Designing an antibody Fv against a Pelagibacterium response regulator receiver

The binder covers a largely acidic surface of a response regulator receiver from Pelagibacterium. Helices and neighbouring loops form most of this patch, with hydrophobic side chains and a few arginines set among the carboxylates. All structures and outcomes here are computed predictions, with no affinity measurements behind them.

Target sequence: MLQRKDAPLILVVEDEPLVRLDITLAMVDAGFSVIEVPDAEQAIELLETRGSIGLVFTDVELAGELNGFDLARTVKERWPHIPVLVTSGRAAPRADIADSFIPKPYDPNAVISQARALAA

Starting Fv: VH: EVQLVQSGAEVKKPGASVKVSCKASGYTFTDSFVHWVRQAPGQGLEWIGGINRKWGTPKYRQKFQGRVTMTADTSTSTVYMELSSLRSEDTAVYYCARKEFLGESRYFRRYFDVWGQGTLVTVSS VL: DVQVTQSPSSLSASVGDRVTITCRSSQSVQLILGRNGLSWYLHKPGKAPQLLIYEASNRESGVPDRFSGSGSGTDFTLTISSLQPEDFATYYCMQTRYLPFTFGQGTKVEIK

The predicted pose of the binder on its target:
Amino acid sequence: MLQRKDAPLILVVEDEPLVRLDITLAMVDAGFSVIEVPDAEQAIELLETRGSIGLVFTDVELAGELNGFDLARTVKERWPHIPVLVTSGRAAPRADIADSFIPKPYDPNAVISQARALAA
Amino acid sequence: EVQLVQSGAEVKKPGASVKVSCKASGYTFTDSFVHWVRQAPGQGLEWIGGINRKWGTPKYRQKFQGRVTMTADTSTSTVYMELSSLRSEDTAVYYCARKEFLGESRYFRRYFDVWGQGTLVTVSS
Amino acid sequence: DVQVTQSPSSLSASVGDRVTITCRSSQSVQLILGRNGLSWYLHKPGKAPQLLIYEASNRESGVPDRFSGSGSGTDFTLTISSLQPEDFATYYCMQTRYLPFTFGQGTKVEIK
């Protein structure tokens, strides 16, 4: 995975491989560095070991033990300076859980625009 | 000293329900998942599901979905597993086990480090 | 579901022998940071299972150093370097990368 050293680093959390690939490619084309994981548990492990993550983009519906709301709450409690952008096909989360919400189906350009604003 | 202490053996008839308790001590209850594993006579270990009261929703192996319910009481640090519509093949020793989450620990644990003593559930006519 | 297959299903060995048990998963259980969601347990009749090895190769506190684990991805090995009488038990590996968590079918180790 090719990443620019000074690019903002986005952690993408999505269990659907084709969806994950699609948004990752769009973000890389927009100038972000991306690390992608399929579940919240691996996202937490990365956050514990890697100090350079500038934003978390997560689906709510994840296959592991934790869902995207659990991840967002964990980030807010443990890494409060890292913004969390959440996407779901269901109702929007409570505002105290995530920094922004994008309903599905989403336009990758809307995600990128939100990520730039939150990671700035 | 971290401990999980389970309720005693149960004898049930087919079609009944059983509720097994697992009382935790020696750690902060909400910092860990409690998982349930069973072993039928002559068989290996089989994961049933797991719960953390604070984080996530209970997760169940699909074959038990609809028959199993896991709940937790934070005030007593006790997890319960209820299995309904019992069949003779549900005869087994049922174990609870701790999987540590990221409370005060730096690392998400991916193993069961502490186990309860087991509860024999016998289902017979 | 990820299938986890142990080999052998049983074995007989003498005190002092080196014993090797293998565990193969149908999908890689290696995680993004290189850790493996694979652990080994010892189980004796009438007792609770006991954790021996976590994350493929790390010995749990209090476990004798004759027990060691190795492997990554899909293939894992538990080794007992010099079998002792108290090591008579059934051994299980478990993967925890994917739900449902799955155990190998077990390996019964008999002394003699």

Numbering is sequential along each chain. Binder residues are marked VH or VL, and unmarked residues belong to the target. Each round is compared with the baseline, the best design up to that point.

1. What happens with VH F33H + VH K54E, in CDR-H1 and CDR-H2? The design ranks lower, and the starting Fv remains the baseline. VH F33 lies against E65 and L66, whereas histidine hydrogen-bonds to E65 and leaves L66. VH K54 only grazes R73 and E77, while glutamate forms a salt bridge with R73. The pose also shifts, bringing VH R53 near the like-charged R73 and breaking the salt bridge from VH R110 to E45. Those costs may outweigh the new polar contacts.

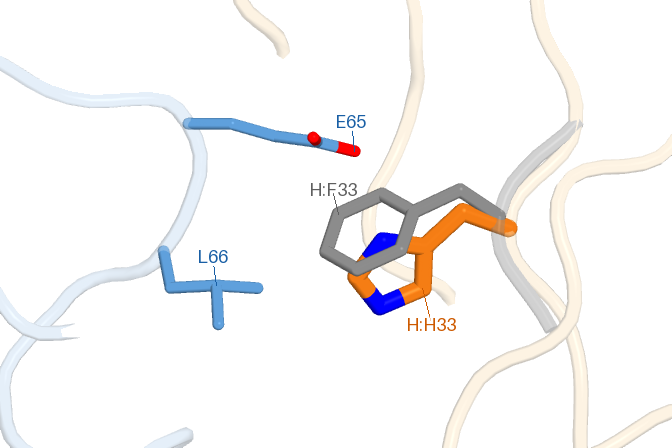
VH F33H beside E65 and L66, with the old binder laid onto the new pose, the old side chain gray, the new one orange and target residues blue. In every panel, a dashed line is a polar contact in that particular model; only those that persist from model to model count as bonds in the text.

2. How does VH K54H + VH K59T fare in CDR-H2? It ranks far lower and is dropped. In the baseline, VH K59 hydrogen-bonds to the G64 backbone and rests against E65. The variant cannot be placed reliably on the target, so there are no new contacts to read. Removing two lysines near an acidic surface is a plausible cause, but their effects cannot be separated.

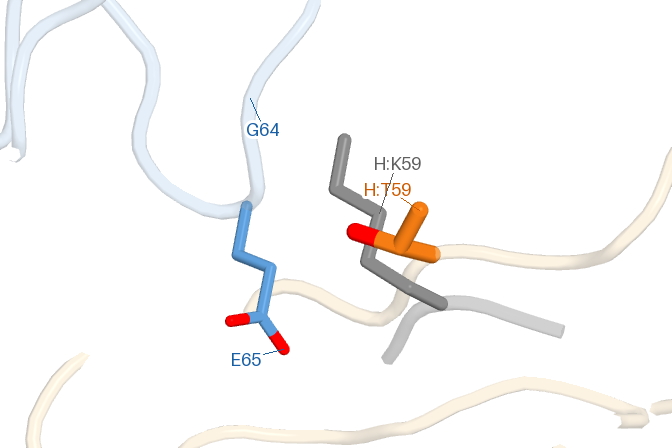
VH K59T with target residues G64 and E65.

3. What does VL L33T do in CDR-L1? It is predicted to impair binding, so leucine stays. Both side chains touch E45 and L46, but the shorter, more polar threonine probably covers them less well. Elsewhere, VH F108 gains a backbone hydrogen bond to E48, while VL R97 loses its salt bridge with D39.

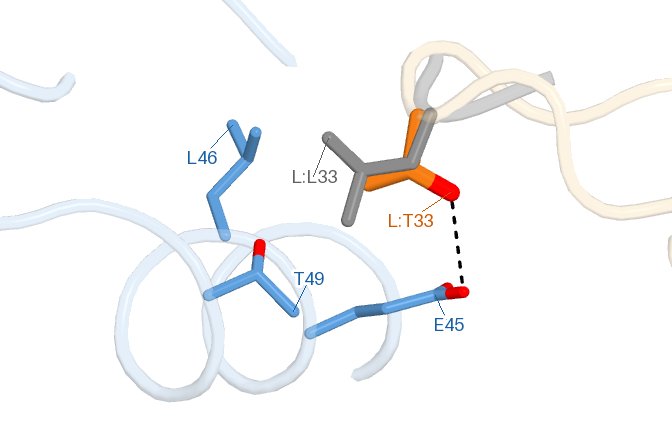
VL L33T beside E45, L46 and T49.

4. Where does VH W55F + VL L31T land? It ranks higher and becomes the baseline. In CDR-H2, tryptophan lies along R73, T74 and E77, while the smaller phenylalanine settles against L66 and D70. In CDR-L1, threonine keeps leucine's contact with Q42. VH Y107 also gains a backbone hydrogen bond to E48. An aromatic ring meeting the hydrophobic L66 could explain the gain, though this round alone cannot assign the credit.

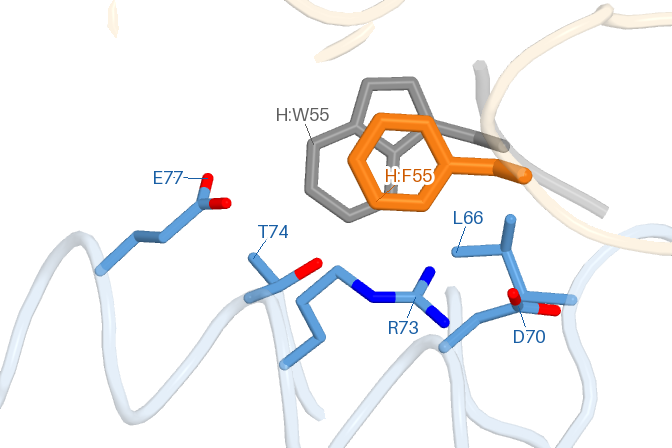
VH W55F among L66, D70, R73, T74 and E77.

5. What follows from VH K59Y alone? The variant ranks lower, and lysine is retained. Tyrosine preserves the contact with E65 and adds a hydrogen bond to it, but the backbone bond from VH G56 to D70 disappears. A flexible positive side chain may suit this acidic loop better than a bulky neutral ring.

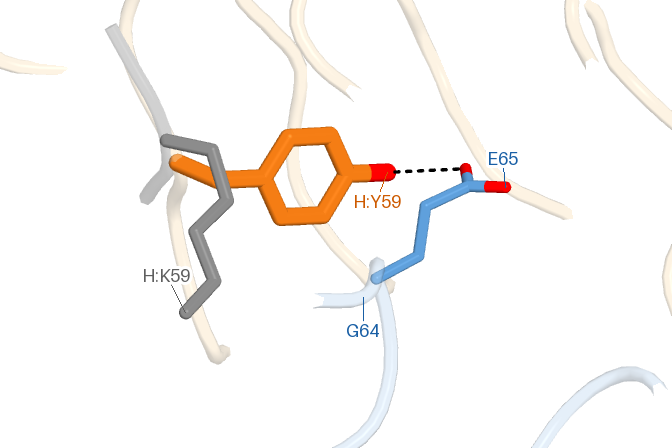
VH K59Y next to G64 and E65.

6. How does the design respond to VH F33Y + VL R97H? The pair is predicted to impair binding severely and is discarded. Tyrosine keeps phenylalanine's contact with E65 but not with L66, and VH F101 comes away from I44. In CDR-L3, arginine's salt bridge with D39 gives way to a histidine that only brushes Q42. Histidine is shorter and mostly neutral, so lost charge pairing is a reasonable suspect, alongside the lost packing.

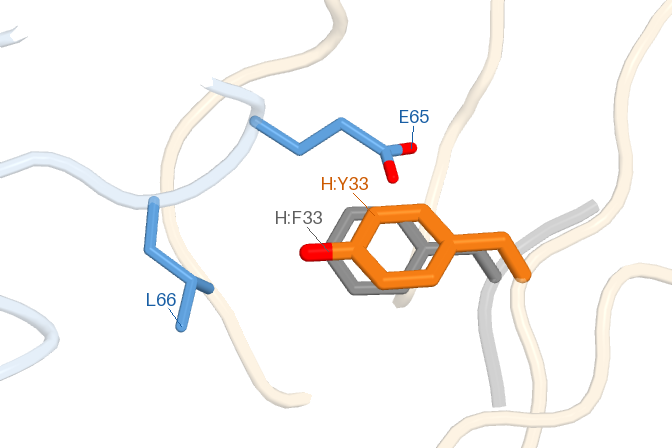
VH F33Y with E65 and L66.

7. What about VH R106K + VL R97E? This design ranks lower, leaving the baseline in place. The CDR-H3 substitution is peripheral: arginine skims E48 and R78, and lysine skims E48. The VL glutamate hydrogen-bonds to Q42, but puts a negative charge beside D39 where there was a salt bridge. That repulsion probably contributes, as may the loss of VH contacts with I44, E48 and E65.

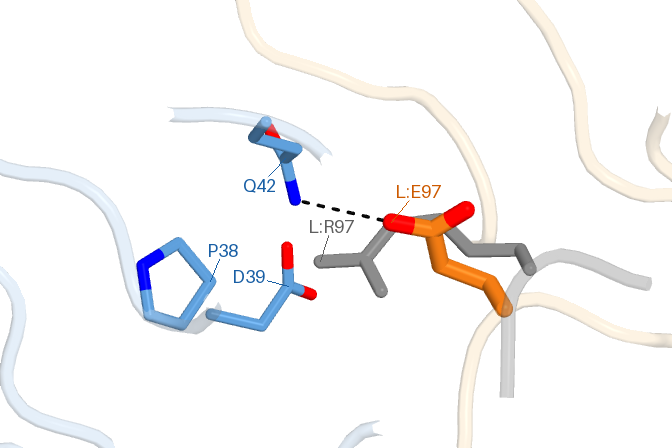
VL R97E near P38, D39 and Q42.

8. What comes of VL T31S + VL L33Y, both in CDR-L1? The result ranks far lower, and neither is kept. Serine trades threonine's packing against Q42 for a hydrogen bond to E45. Tyrosine touches E45 and L46 as leucine does, but the neighbouring VL I32 loses V37 and L46. The larger ring may displace the loop from these hydrophobic residues, although serine could share the responsibility.

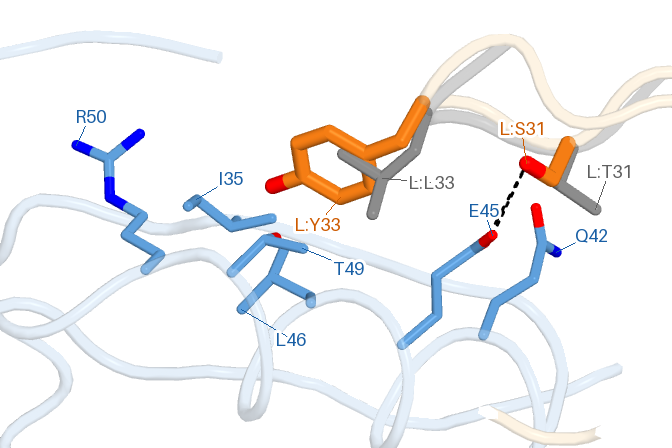
VL T31S + VL L33Y with I35, Q42, E45, L46, T49 and R50.

9. How does VH R53I, in CDR-H2, compare with the baseline? It is predicted to improve binding and is carried forward. Neither side chain makes a lasting contact with the target. Nearby, a hydrogen bond to D70 passes from the VH G56 backbone to VH T57, while VH F101 loses I44. The contacts do not readily explain the gain; an indirect effect on loop shape or local charge is possible.

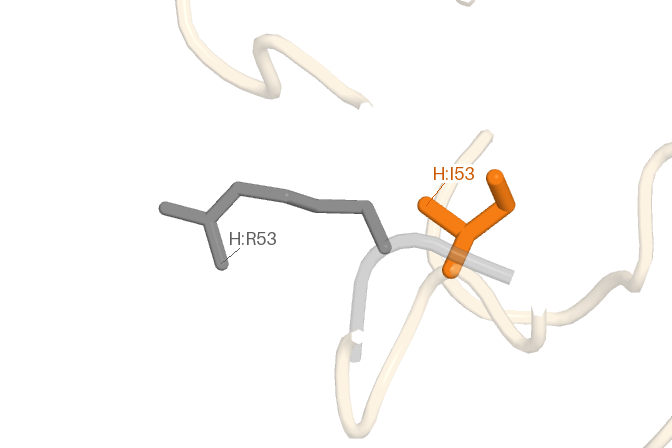
VH R53I, with no target residue close enough to be drawn.

10. What happens when VL T31L restores the starting residue? The ranking is about the same, and threonine stays. In this baseline it touches Q42 and E45 and hydrogen-bonds to the latter. Leucine keeps only Q42, while VH L102 picks up T74. Since either residue serves, the gain in round 4 more likely comes from VH W55F.

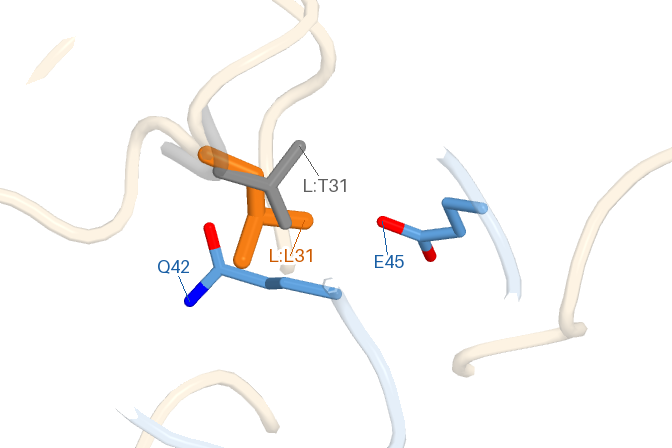
VL T31L beside Q42 and E45.

11. What is the effect of VH F55H + VH T57P? The design ranks far lower and is set aside. Histidine lies against D70 and R73 much as phenylalanine does, and adds a hydrogen bond to R73. Proline gives up threonine's hydrogen bond to D70 and scarcely reaches N67. VH K59 also loses E65, and VL I32 loses V37. The missing hydroxyl, a constrained backbone and a more polar ring could each play a part.

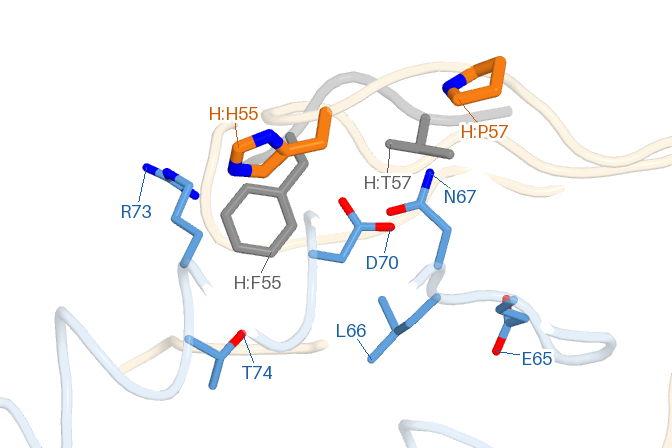
VH F55H + VH T57P among E65, L66, N67, D70, R73 and T74.

12. Where does VH N52V place the design? It ranks about level with the baseline, which keeps asparagine. Both side chains rest against L66 from CDR-H2, and no other contact changes. They are similar in size, which suggests that filling this space matters more than polarity.

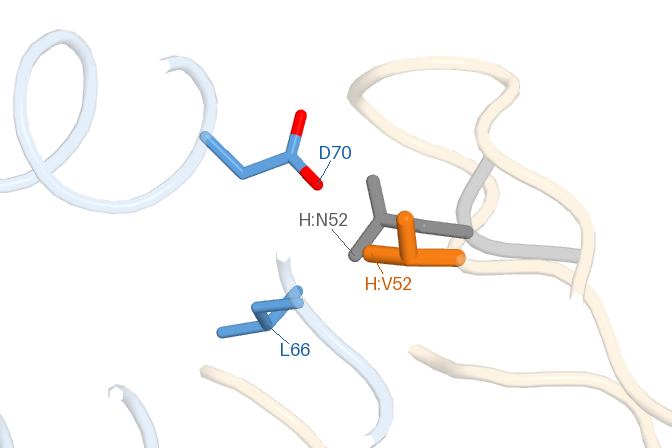
VH N52V near L66 and D70.

13. How does VH F33L + VL I32L turn out? It is predicted to impair binding and is not adopted. The VH leucine reaches E65 but misses L66. The VL leucine keeps V37 and the backbone hydrogen bond to Q42, yet loses isoleucine's packing against Q42 and L46, and VL T31 lets go of E45. Both substitutions preserve hydrophobic character, so size and branching probably make the difference.

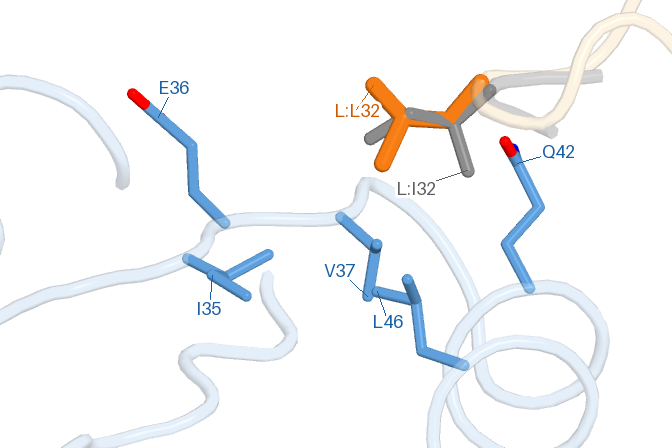
VL I32L with I35, E36, V37, Q42 and L46.

14. What do we get from VH F33N + VL F101Y, both facing E65? The variant ranks lower, so both phenylalanines remain. Asparagine replaces packing against E65 and L66 with a hydrogen bond to E65. The CDR-L3 tyrosine stays against E65 and hydrogen-bonds to it too. Meanwhile VH L102, VL T31 and VL I32 lose packing against R78, E45 and Q42, respectively. The added bonds apparently do not repay the looser fit.

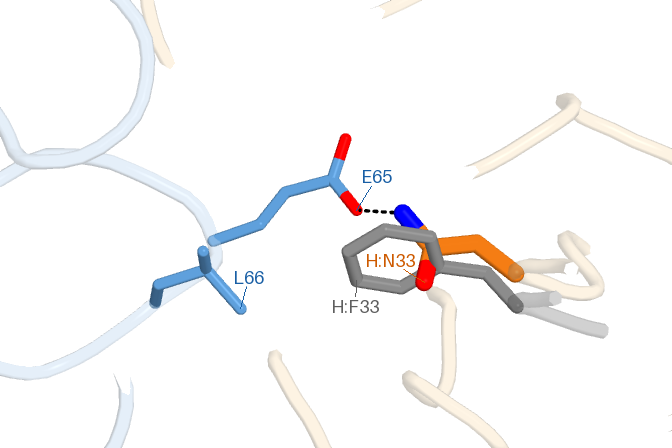
VH F33N beside E65 and L66.

15. And VH F33Y + VH Y107F? Predicted binding is essentially unchanged, and the baseline stands. Tyrosine at VH 33 again keeps E65 and misses L66, though VH F55 now touches L66. In CDR-H3, phenylalanine exchanges a backbone hydrogen bond to E48 for packing against E48 and T49. This points toward VL R97H as the larger problem in round 6, unless the present substitutions offset each other.

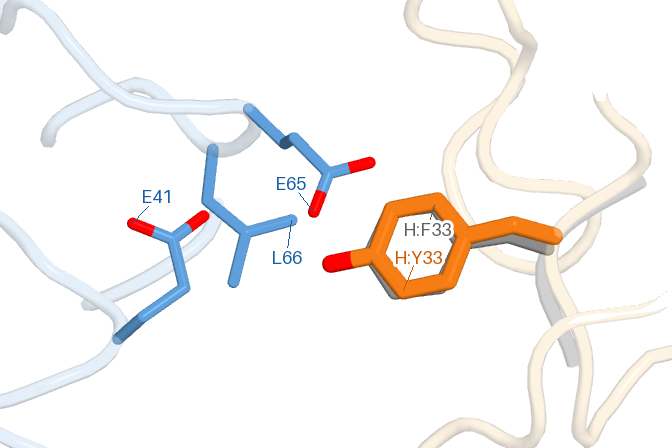
VH F33Y with E41, E65 and L66.

16. What does VH K54I + VH F55L bring to CDR-H2? It ranks far lower and is discarded. In the baseline, VH K54 forms a salt bridge with E77, and VH F55 lies against D70 and R73. No dependable arrangement emerges for the variant, so its contacts are unknown. Losing the charge and the aromatic ring together may leave this loop poorly anchored.

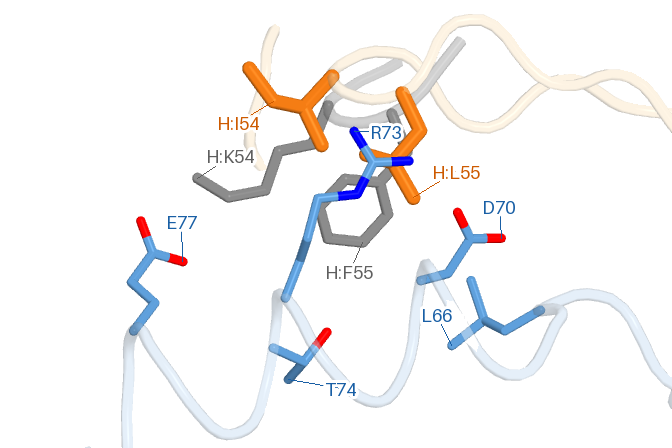
VH K54I + VH F55L, laid onto the earlier design's pose, with L66, D70, R73, T74 and E77.

17. How does VH Y107V + VH F108Y fare in CDR-H3? It ranks higher and becomes the baseline. Valine keeps the backbone hydrogen bond to E48 and nestles among I44, E48, R78 and W79. Tyrosine retains phenylalanine's contact with E41, leaves I44, touches and hydrogen-bonds to E65, and adds a backbone bond to E48. VH G103 and VH E104 gain backbone hydrogen bonds to R78, and VL R35 forms a salt bridge with E48. The loop seems to seat more closely, though neither substitution is tested alone.

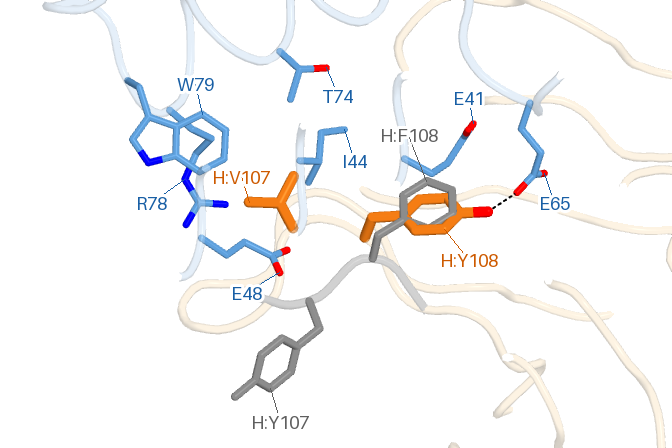
VH Y107V + VH F108Y among E41, I44, E48, E65, T74, R78 and W79.

The best design overall carries VH R53I + VH W55F + VH Y107V + VH F108Y + VL L31T. It ranks far higher than the starting Fv, and its interface is predicted with confidence.

Final Fv: VH: EVQLVQSGAEVKKPGASVKVSCKASGYTFTDSFVHWVRQAPGQGLEWIGGINIKFGTPKYRQKFQGRVTMTADTSTSTVYMELSSLRSEDTAVYYCARKEFLGESRVYRRYFDVWGQGTLVTVSS VL: DVQVTQSPSSLSASVGDRVTITCRSSQSVQTILGRNGLSWYLHKPGKAPQLLIYEASNRESGVPDRFSGSGSGTDFTLTISSLQPEDFATYYCMQTRYLPFTFGQGTKVEIK

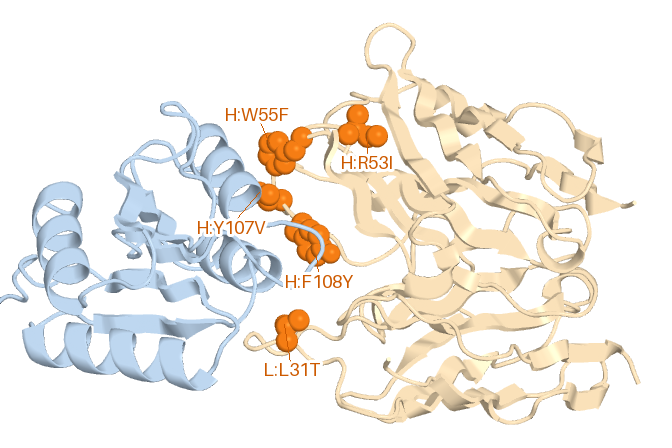
The whole final complex, with the target pale blue, the binder pale orange and side chains that differ from the start as orange spheres.

What, then, does this target want from a binder? The predictions favor surrounding E65 with both polar partners and packing. VH K99 supplies a salt bridge, VH H35 and VH Y108 supply hydrogen bonds, and VH F33, VH K59, VL L99 and VL F101 enclose it. Positive side chains meet other acids: VL R97 pairs with D39, VH R110 with E45, VL R35 with E48 and VH K54 with E77.

The favored hydrophobic contacts depend on shape. They include phenylalanine at VH 55 against L66, D70 and R73, isoleucine at VL 32 against V37, and leucine at VL 33 against L46. A compact valine at VH 107, together with tyrosine at VH 108, fits a CDR-H3 loop that makes backbone bonds to E48 and R78. VH T57 offers a hydrogen bond to D70, and isoleucine is preferred over arginine at VH 53. VL 31 and VH 52 tolerate the alternatives tried.

The predictions argue against removing the positive charge at VH 59 or VL 97, placing an acid beside D39, and giving up packing for extra hydrogen bonds to E65. Designs with histidine or leucine at VH 55, proline at VH 57 or tyrosine at VL 33 rank far lower, although each of those warnings comes from paired substitutions.